# Designing a helical minibinder for an ESAT-6-like protein

The target, an ESAT-6-like protein from unclassified Chloroflexota, possibly one domain of it: MAEKTELNYEQMQTMVKKFQSEADAINQLLNQTKSRAESLHGTGWVGRGSDQFFGEMEQLVIPAMGRLVQALHAAGGAADNIMKIYRNAEEQGQNIFKSLSD

The starting design, an 84-residue minibinder: DDDEEEKEKAKRKLKLILKKLKKAVKYERDLIDESFEKFLKKVKKNKDGDEEEEELLELFILLQTQVVSLEKSIDRFAEYALVQ

Predicted structure:
Amino acid sequence: MAEKTELNYEQMQTMVKKFQSEADAINQLLNQTKSRAESLHGTGWVGRGSDQFFGEMEQLVIPAMGRLVQALHAAGGAADNIMKIYRNAEEQGQNIFKSLSD
Amino acid sequence: DDDEEEKEKAKRKLKLILKKLKKAVKYERDLIDESFEKFLKKVKKNKDGDEEEEELLELFILLQTQVVSLEKSIDRFAEYALVQ
């Protein structure tokens, strides 16, 4: 029980860092996708089905990636708040014990 | 005591966050995969491979790869948070 508490805390820190890293990677890819789509559209790209594919990129794919970035930021923020609650519980327990020990 | 109750609440909140995130990722992956399958069918009909179509194919591949990586990360954290 006690030793697993330390592992869980470290796992939460790792999770927050990983979610932030994944959000950054997805956001960079989203920006690259937007930039390439705008460049192709700006050059007057007229290949077969270009309007349909551009519409699906703008209406489905890019918004889906944006929602993933938002979900990762929200999950990271919520996990960070959970870590603060966890640390506050640890500090309150330590303060009570320290008062009794004196 | 109250410390153990707060830690248990934190675990339940973490489980909910991972469940919500996994559900969101699954939903968005299905949308992206569906768009990719439509695009792939049109590229297969074009024997020469348009330069613009090849660039869009590369973008879809990169997006799918990143979403798969995210799904693996969520599964690993779910294992740590839910099993232990």

The site runs along the target's helices. It includes nonpolar residues such as F19, L29, L68 and I82, charged ones such as K18, E22 and R36, and W45 in a loop. The binder meets it with two helices joined by a loop.

All structures and binding outcomes here are computed, and none is measured. Each mutant is made from the best design so far and compared with it. Changes are always in the binder, and target residues are marked as such.

## The binder's helices and connecting loop

Problem: What does V67->S, in the second helix, do to predicted binding?

Solution: The mutant is a poorer predicted binder, so V67 stays. Valine only grazes target M65 and L68, yet serine leaves the model unsure how the binder sits. A polar side chain may suit these nonpolar neighbours badly, or may weaken the binder's own helix.

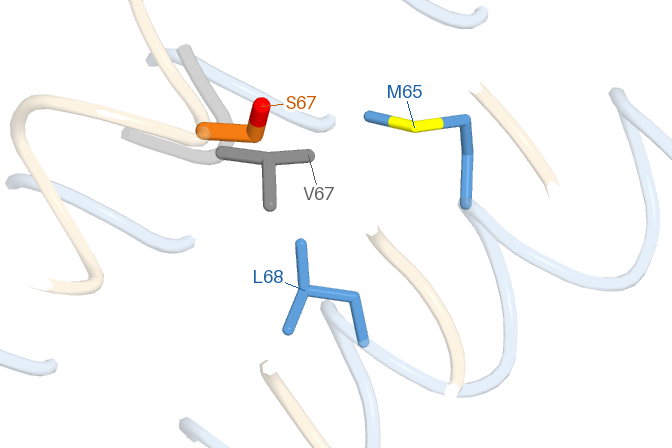
V67->S is shown beside target M65 and L68, with the old side chain gray, the new one orange and target residues blue. Each close-up shows one of several predicted models, with close polar atoms joined by dashes; the text counts only contacts that most of the models share.

Problem: How does N46->R, in the loop, fare?

Solution: Computed binding goes up, and this mutant becomes the best design so far. Asparagine and arginine both make only glancing contact with target R48, so the contacts do not explain the gain.

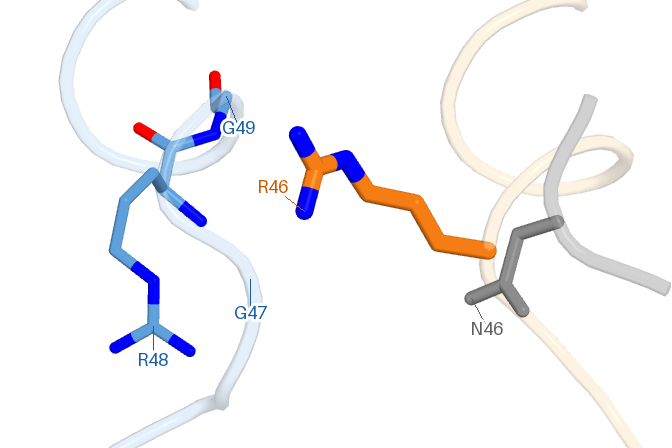
N46->R is shown with target G47, R48 and G49.

Problem: What follows from L14->R, in the first helix?

Solution: The change is predicted to diminish binding greatly and is dropped. Leucine rests against target L7, M12 and A79, whereas the mutant has no reliable modelled placement. A charge is probably costly in this nonpolar patch.

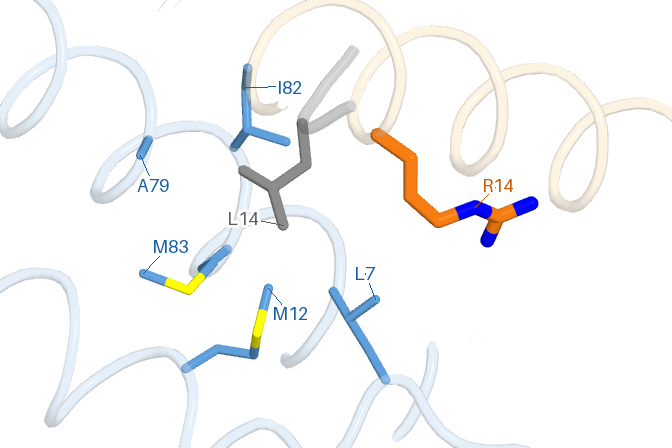
L14->R is laid onto the earlier design's pose, with target L7, M12, A79, I82 and M83.

## Around target L29, R36 and W45

Problem: How does L59->F, in the second helix, compare?

Solution: It scores about level, and L59 stays. Leucine lies against target T33 and R36, while phenylalanine keeps only R36. Binder Q84 reaches target E6, but packing on target A37 and M65 is lost elsewhere. The ring brings no evident advantage.

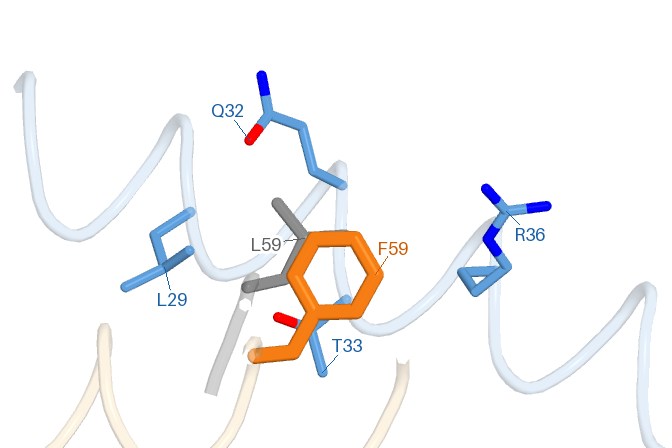
L59->F is shown with target L29, Q32, T33 and R36.

Problem: What is the effect of E53->W, early in the second helix?

Solution: Computed binding hardly moves, so E53 remains. Glutamate both touches and hydrogen-bonds to target W45. Tryptophan gives up that bond and spreads over target L40, W45 and F54. The wider packing may just offset the lost polar contact.

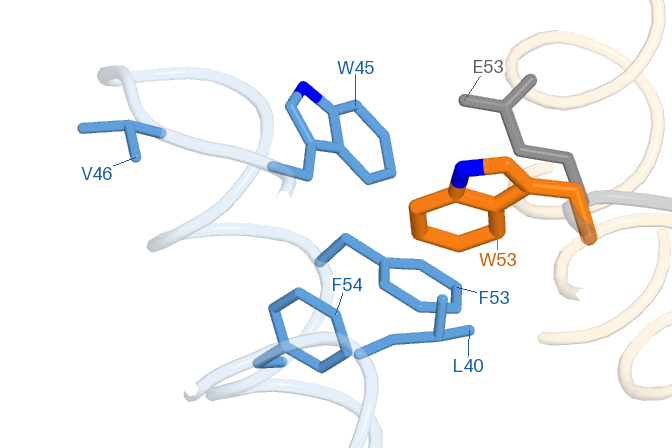
E53->W is shown with target L40, W45, F53 and F54.

Problem: What happens with L62->R, in the second helix?

Solution: Predicted binding is much the same, and the change is not kept. Both side chains lean on target L29, although some packing on target A37 and M65 disappears elsewhere. Arginine's hydrocarbon stem can probably stand in for leucine while its charge stays in water.

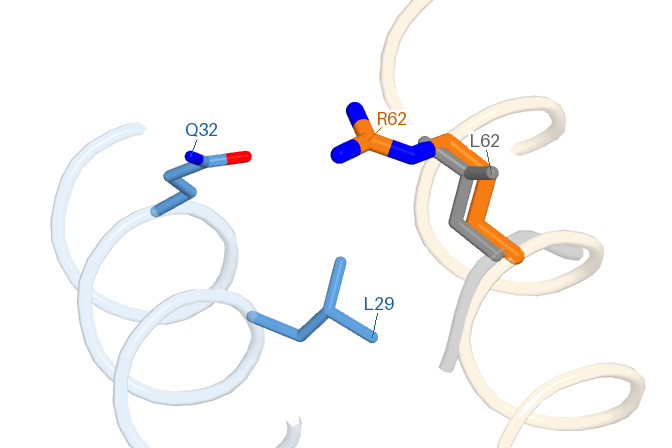
L62->R is shown with target L29 and Q32.

Problem: How does L56->M, in the same helix, turn out?

Solution: The mutant is neither a better nor a poorer predicted binder, so L56 stays. Methionine preserves leucine's contacts with target A37, L40 and F53 and adds R36 and W45. Either nonpolar side chain seems adequate, and touching more residues brings no gain.

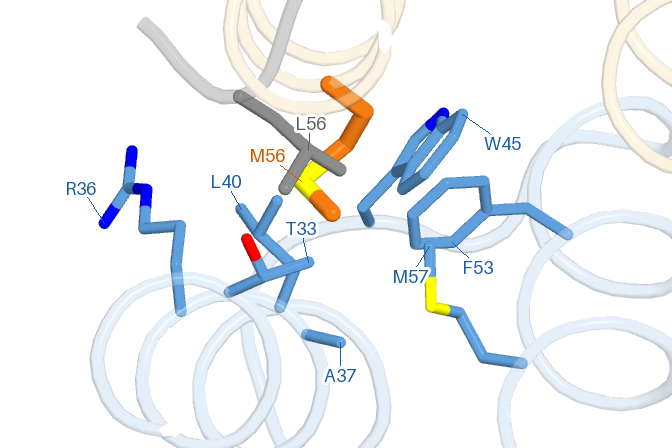
L56->M is shown with target R36, A37, L40, W45 and F53.

Problem: What does F39->Y, in the first helix, do?

Solution: It scores below the best design so far, and F39 is retained. Phenylalanine sits against target W45 and F53, but tyrosine meets only F53. The added hydroxyl may fit poorly in this aromatic cluster and shift the ring away from target W45.

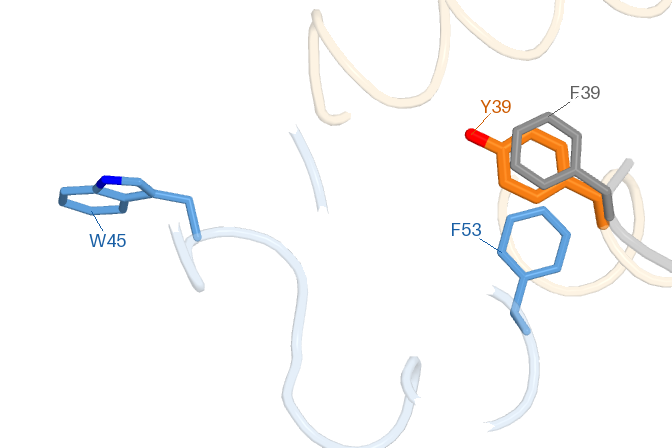
F39->Y is shown with target W45 and F53.

## Target F19 and the surrounding helix faces

Problem: What comes of S73->D, in the second helix?

Solution: The mutant is a far better predicted binder and becomes the best design so far. Serine hydrogen-bonds to target E22. Aspartate loses that bond and lies against target K18, with the like charge of E22 still close. Attraction to the lysine plausibly outweighs the repulsion, though the contacts alone hardly explain so large a gain.

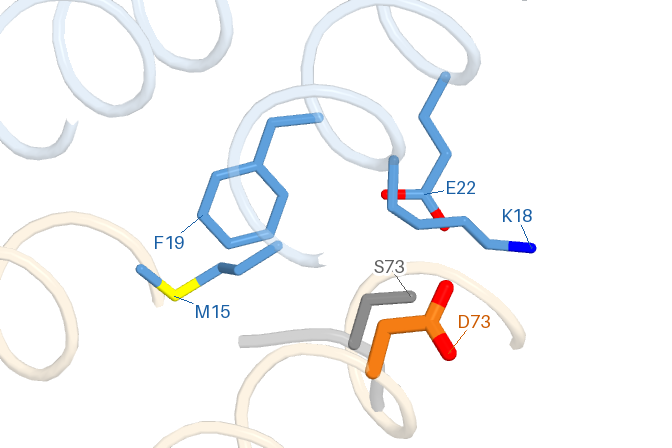
S73->D is shown with target M15, K18, F19 and E22.

Problem: How do L21->V and K42->M in the first helix, R46->V in the loop and L70->N in the second helix fare together?

Solution: Computed binding goes down sharply, and none of them is kept. L21 touches target F19, A71, L72 and A75, while valine reaches only A75. L70 meets target F19, E22 and L72, and asparagine loses F19. Position 46 also loses its contact with target W45, which arginine makes in the best design so far.

In contrast, K42 only brushes target S50, whereas methionine settles against target W45, G49, S50 and F53. Thinner packing around target F19 is a plausible cause of the drop, but no single change can be blamed.

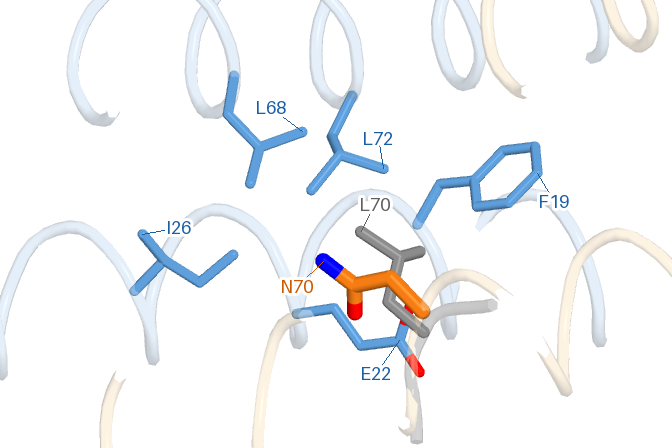
L70->N is shown with target F19, E22, I26, L68 and L72.

Problem: What does L62->R do now that D73 is present?

Solution: Again the mutant scores about level, and L62 stays. Arginine takes over leucine's contact with target L29, which supports the idea that either side chain can serve here.

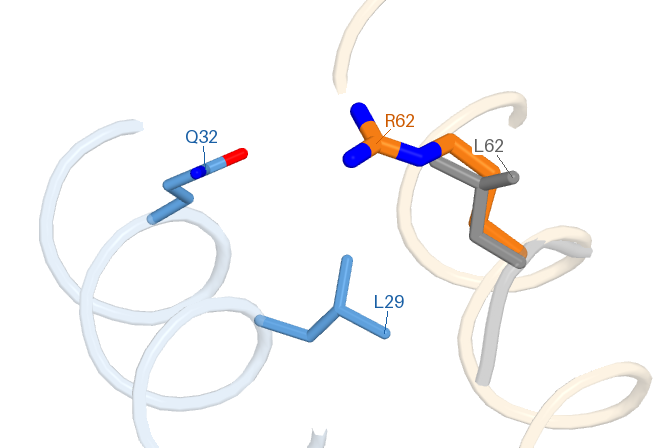
L62->R is shown in the D73 design with target L29 and Q32.

Problem: What is the result of L21->F, in the first helix?

Solution: The change is predicted to diminish binding and is discarded. Phenylalanine touches the same target residues as leucine: F19, A71, L72 and A75. However, binder I17 loses target A75, and binder L18 loses target M15 and F19. Although binder F77 gains target M12, the larger ring may push its neighbours off the surface.

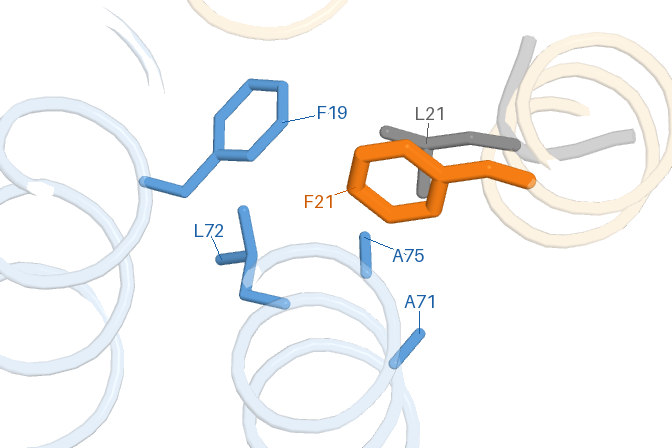
L21->F is shown with target F19, A71, L72 and A75.

Problem: How does A81->I, near the end of the second helix, compare?

Solution: Computed binding is essentially unchanged, so A81 remains. Alanine just brushes target L7 and Q11, and isoleucine finds no lasting contact. This position seems too peripheral for extra bulk to help.

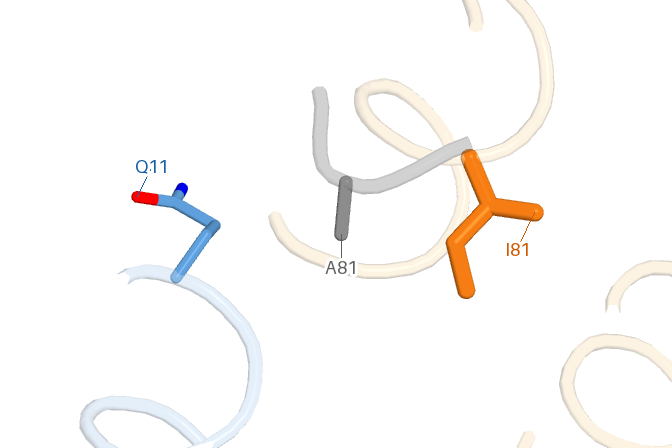
A81->I is shown with target Q11.

Problem: What follows from L18->W, in the first helix?

Solution: This mutant is a poorer predicted binder, and L18 stays. Leucine lies against target M15 and F19, while tryptophan keeps only F19. Binder F77 also loses target T14 and K18. New contacts form farther away, but the bulky ring probably disturbs the local fit.

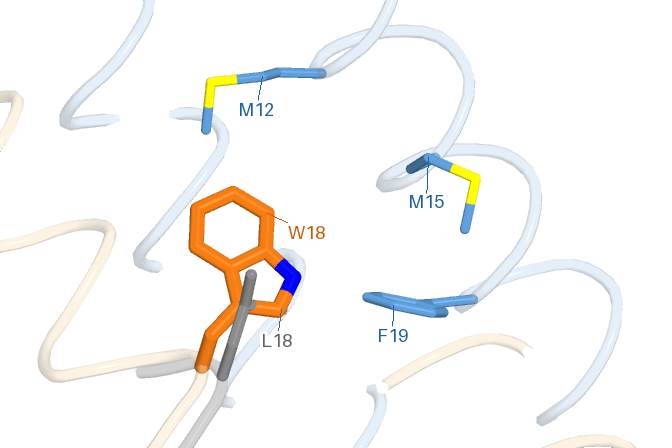
L18->W is shown with target M12, M15 and F19.

## Along the two binder helices

Problem: What happens when E28->A in the first helix joins F60->L, L62->R and L63->S in the second?

Solution: Together they are predicted to boost binding, and all four enter the best design so far. E28 meets target A64, R67 and L68 and forms a salt bridge with R67, while alanine keeps only A64. F60 rests on target M57 and V61, but leucine merely skims target T33 and M57. Serine at 63 loosens leucine's contact with target M65, and R62 preserves the contact with target L29.

Elsewhere, binder E6 gains target I85, binder A10 gains target I82 and binder K11 hydrogen-bonds to target Y86, while contacts with target T5 and M12 are lost. Smaller side chains may let the binder settle differently. No one change can take the credit, and L62->R alone makes little difference in the earlier mutants.

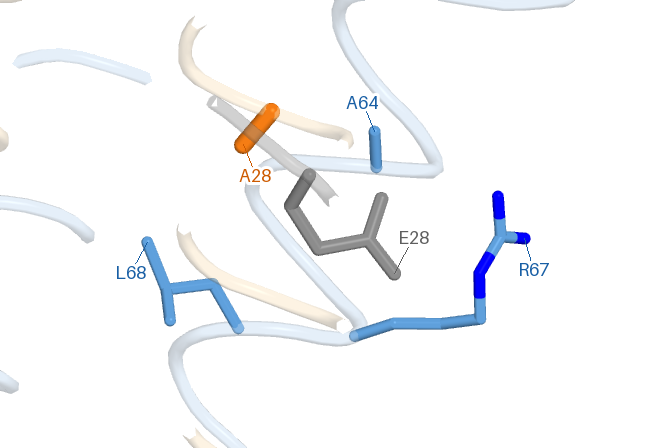
E28->A is shown with target A64, R67 and L68.

Problem: How does K42->M fare by itself?

Solution: Predicted binding holds steady, and K42 stays. Lysine now lies against target W45 and F53, and methionine does the same, probably because both offer a long, flexible chain. This suggests that K42->M is not behind the earlier combined drop, although the background differs.

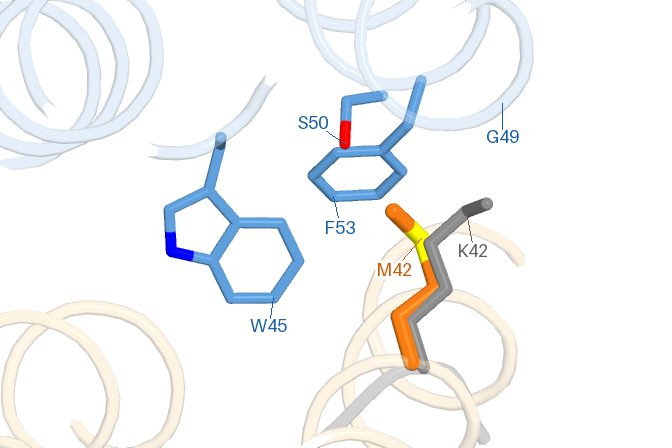
K42->M is shown with target W45, G49, S50 and F53.

Problem: What does L14->R do in this background?

Solution: The mutant scores far below the best design so far and is dropped. Leucine now contacts target A78 and I82, and arginine keeps only I82. Binder E6, K7 and A10 also lose target I85, Y86 and I82, respectively. The long, charged side chain appears to unseat this end of the helix.

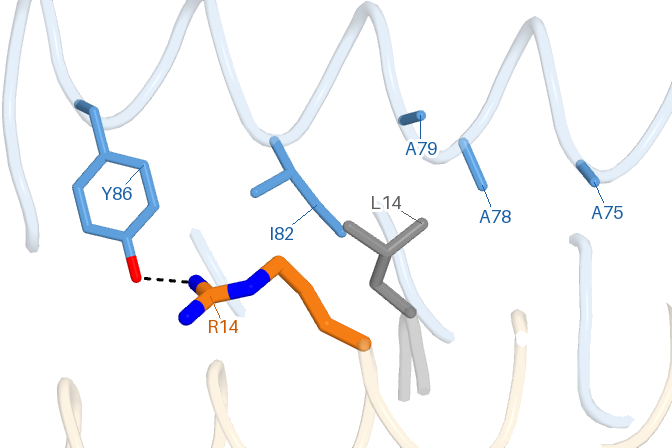
L14->R is shown with target A75, A78, A79, I82 and Y86.

Problem: What is the effect of L59->I, in the second helix?

Solution: Computed binding stays about the same, and L59 is retained. Isoleucine keeps leucine's contacts with target Q32 and R36 and adds T33. As with phenylalanine, this patch seems indifferent to the exact nonpolar shape.

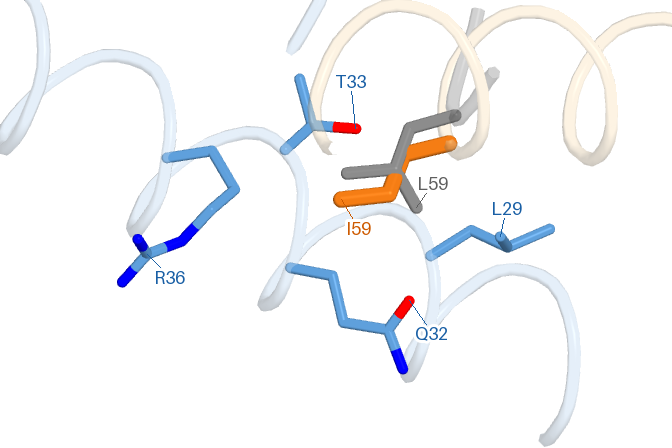
L59->I is shown with target L29, Q32, T33 and R36.

## The whole interface

The best design overall carries E28->A, N46->R, F60->L, L62->R, L63->S and S73->D. It is a far better predicted binder than the starting design, and its interface is modelled with confidence.

Its sequence: DDDEEEKEKAKRKLKLILKKLKKAVKYARDLIDESFEKFLKKVKKRKDGDEEEEELLELLIRSQTQVVSLEKDIDRFAEYALVQ

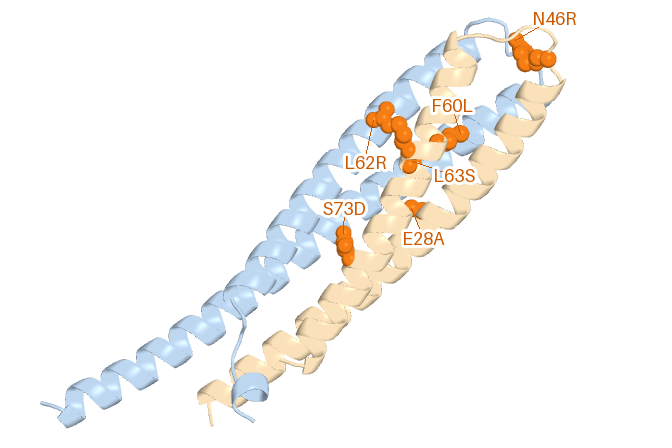
The final complex is shown with the target pale blue, the binder pale orange and the side chains that differ from the start as orange spheres.

## What this target wants from a binder

The predictions favor well-fitted nonpolar side chains on the binder's first helix: L14 against target A78 and I82, L18 against target F19, and L21 against target F19, A71 and L72. Binder L70, I74 and F77 complete the packing around target F19, though none is tested alone. Binder F39 suits the aromatic pair of target W45 and F53, and valine is preferred to serine at binder position 67.

Among charged residues, the predictions favor D73, which forms a salt bridge with target K18 in the final model, and R46, which lies on target W45. They also favor A28, L60, R62 and S63, with support only as a set. Binder positions 42, 53, 56, 59, 62 and 81 tolerate the single changes tried, and extra contacts there bring no predicted gain.

The changes to avoid, by these predictions, are arginine at 14 above all, then large rings at 18 or 21, tyrosine at 39, serine at 67, and the combination that shrinks L21 and makes L70 polar while replacing K42 and R46.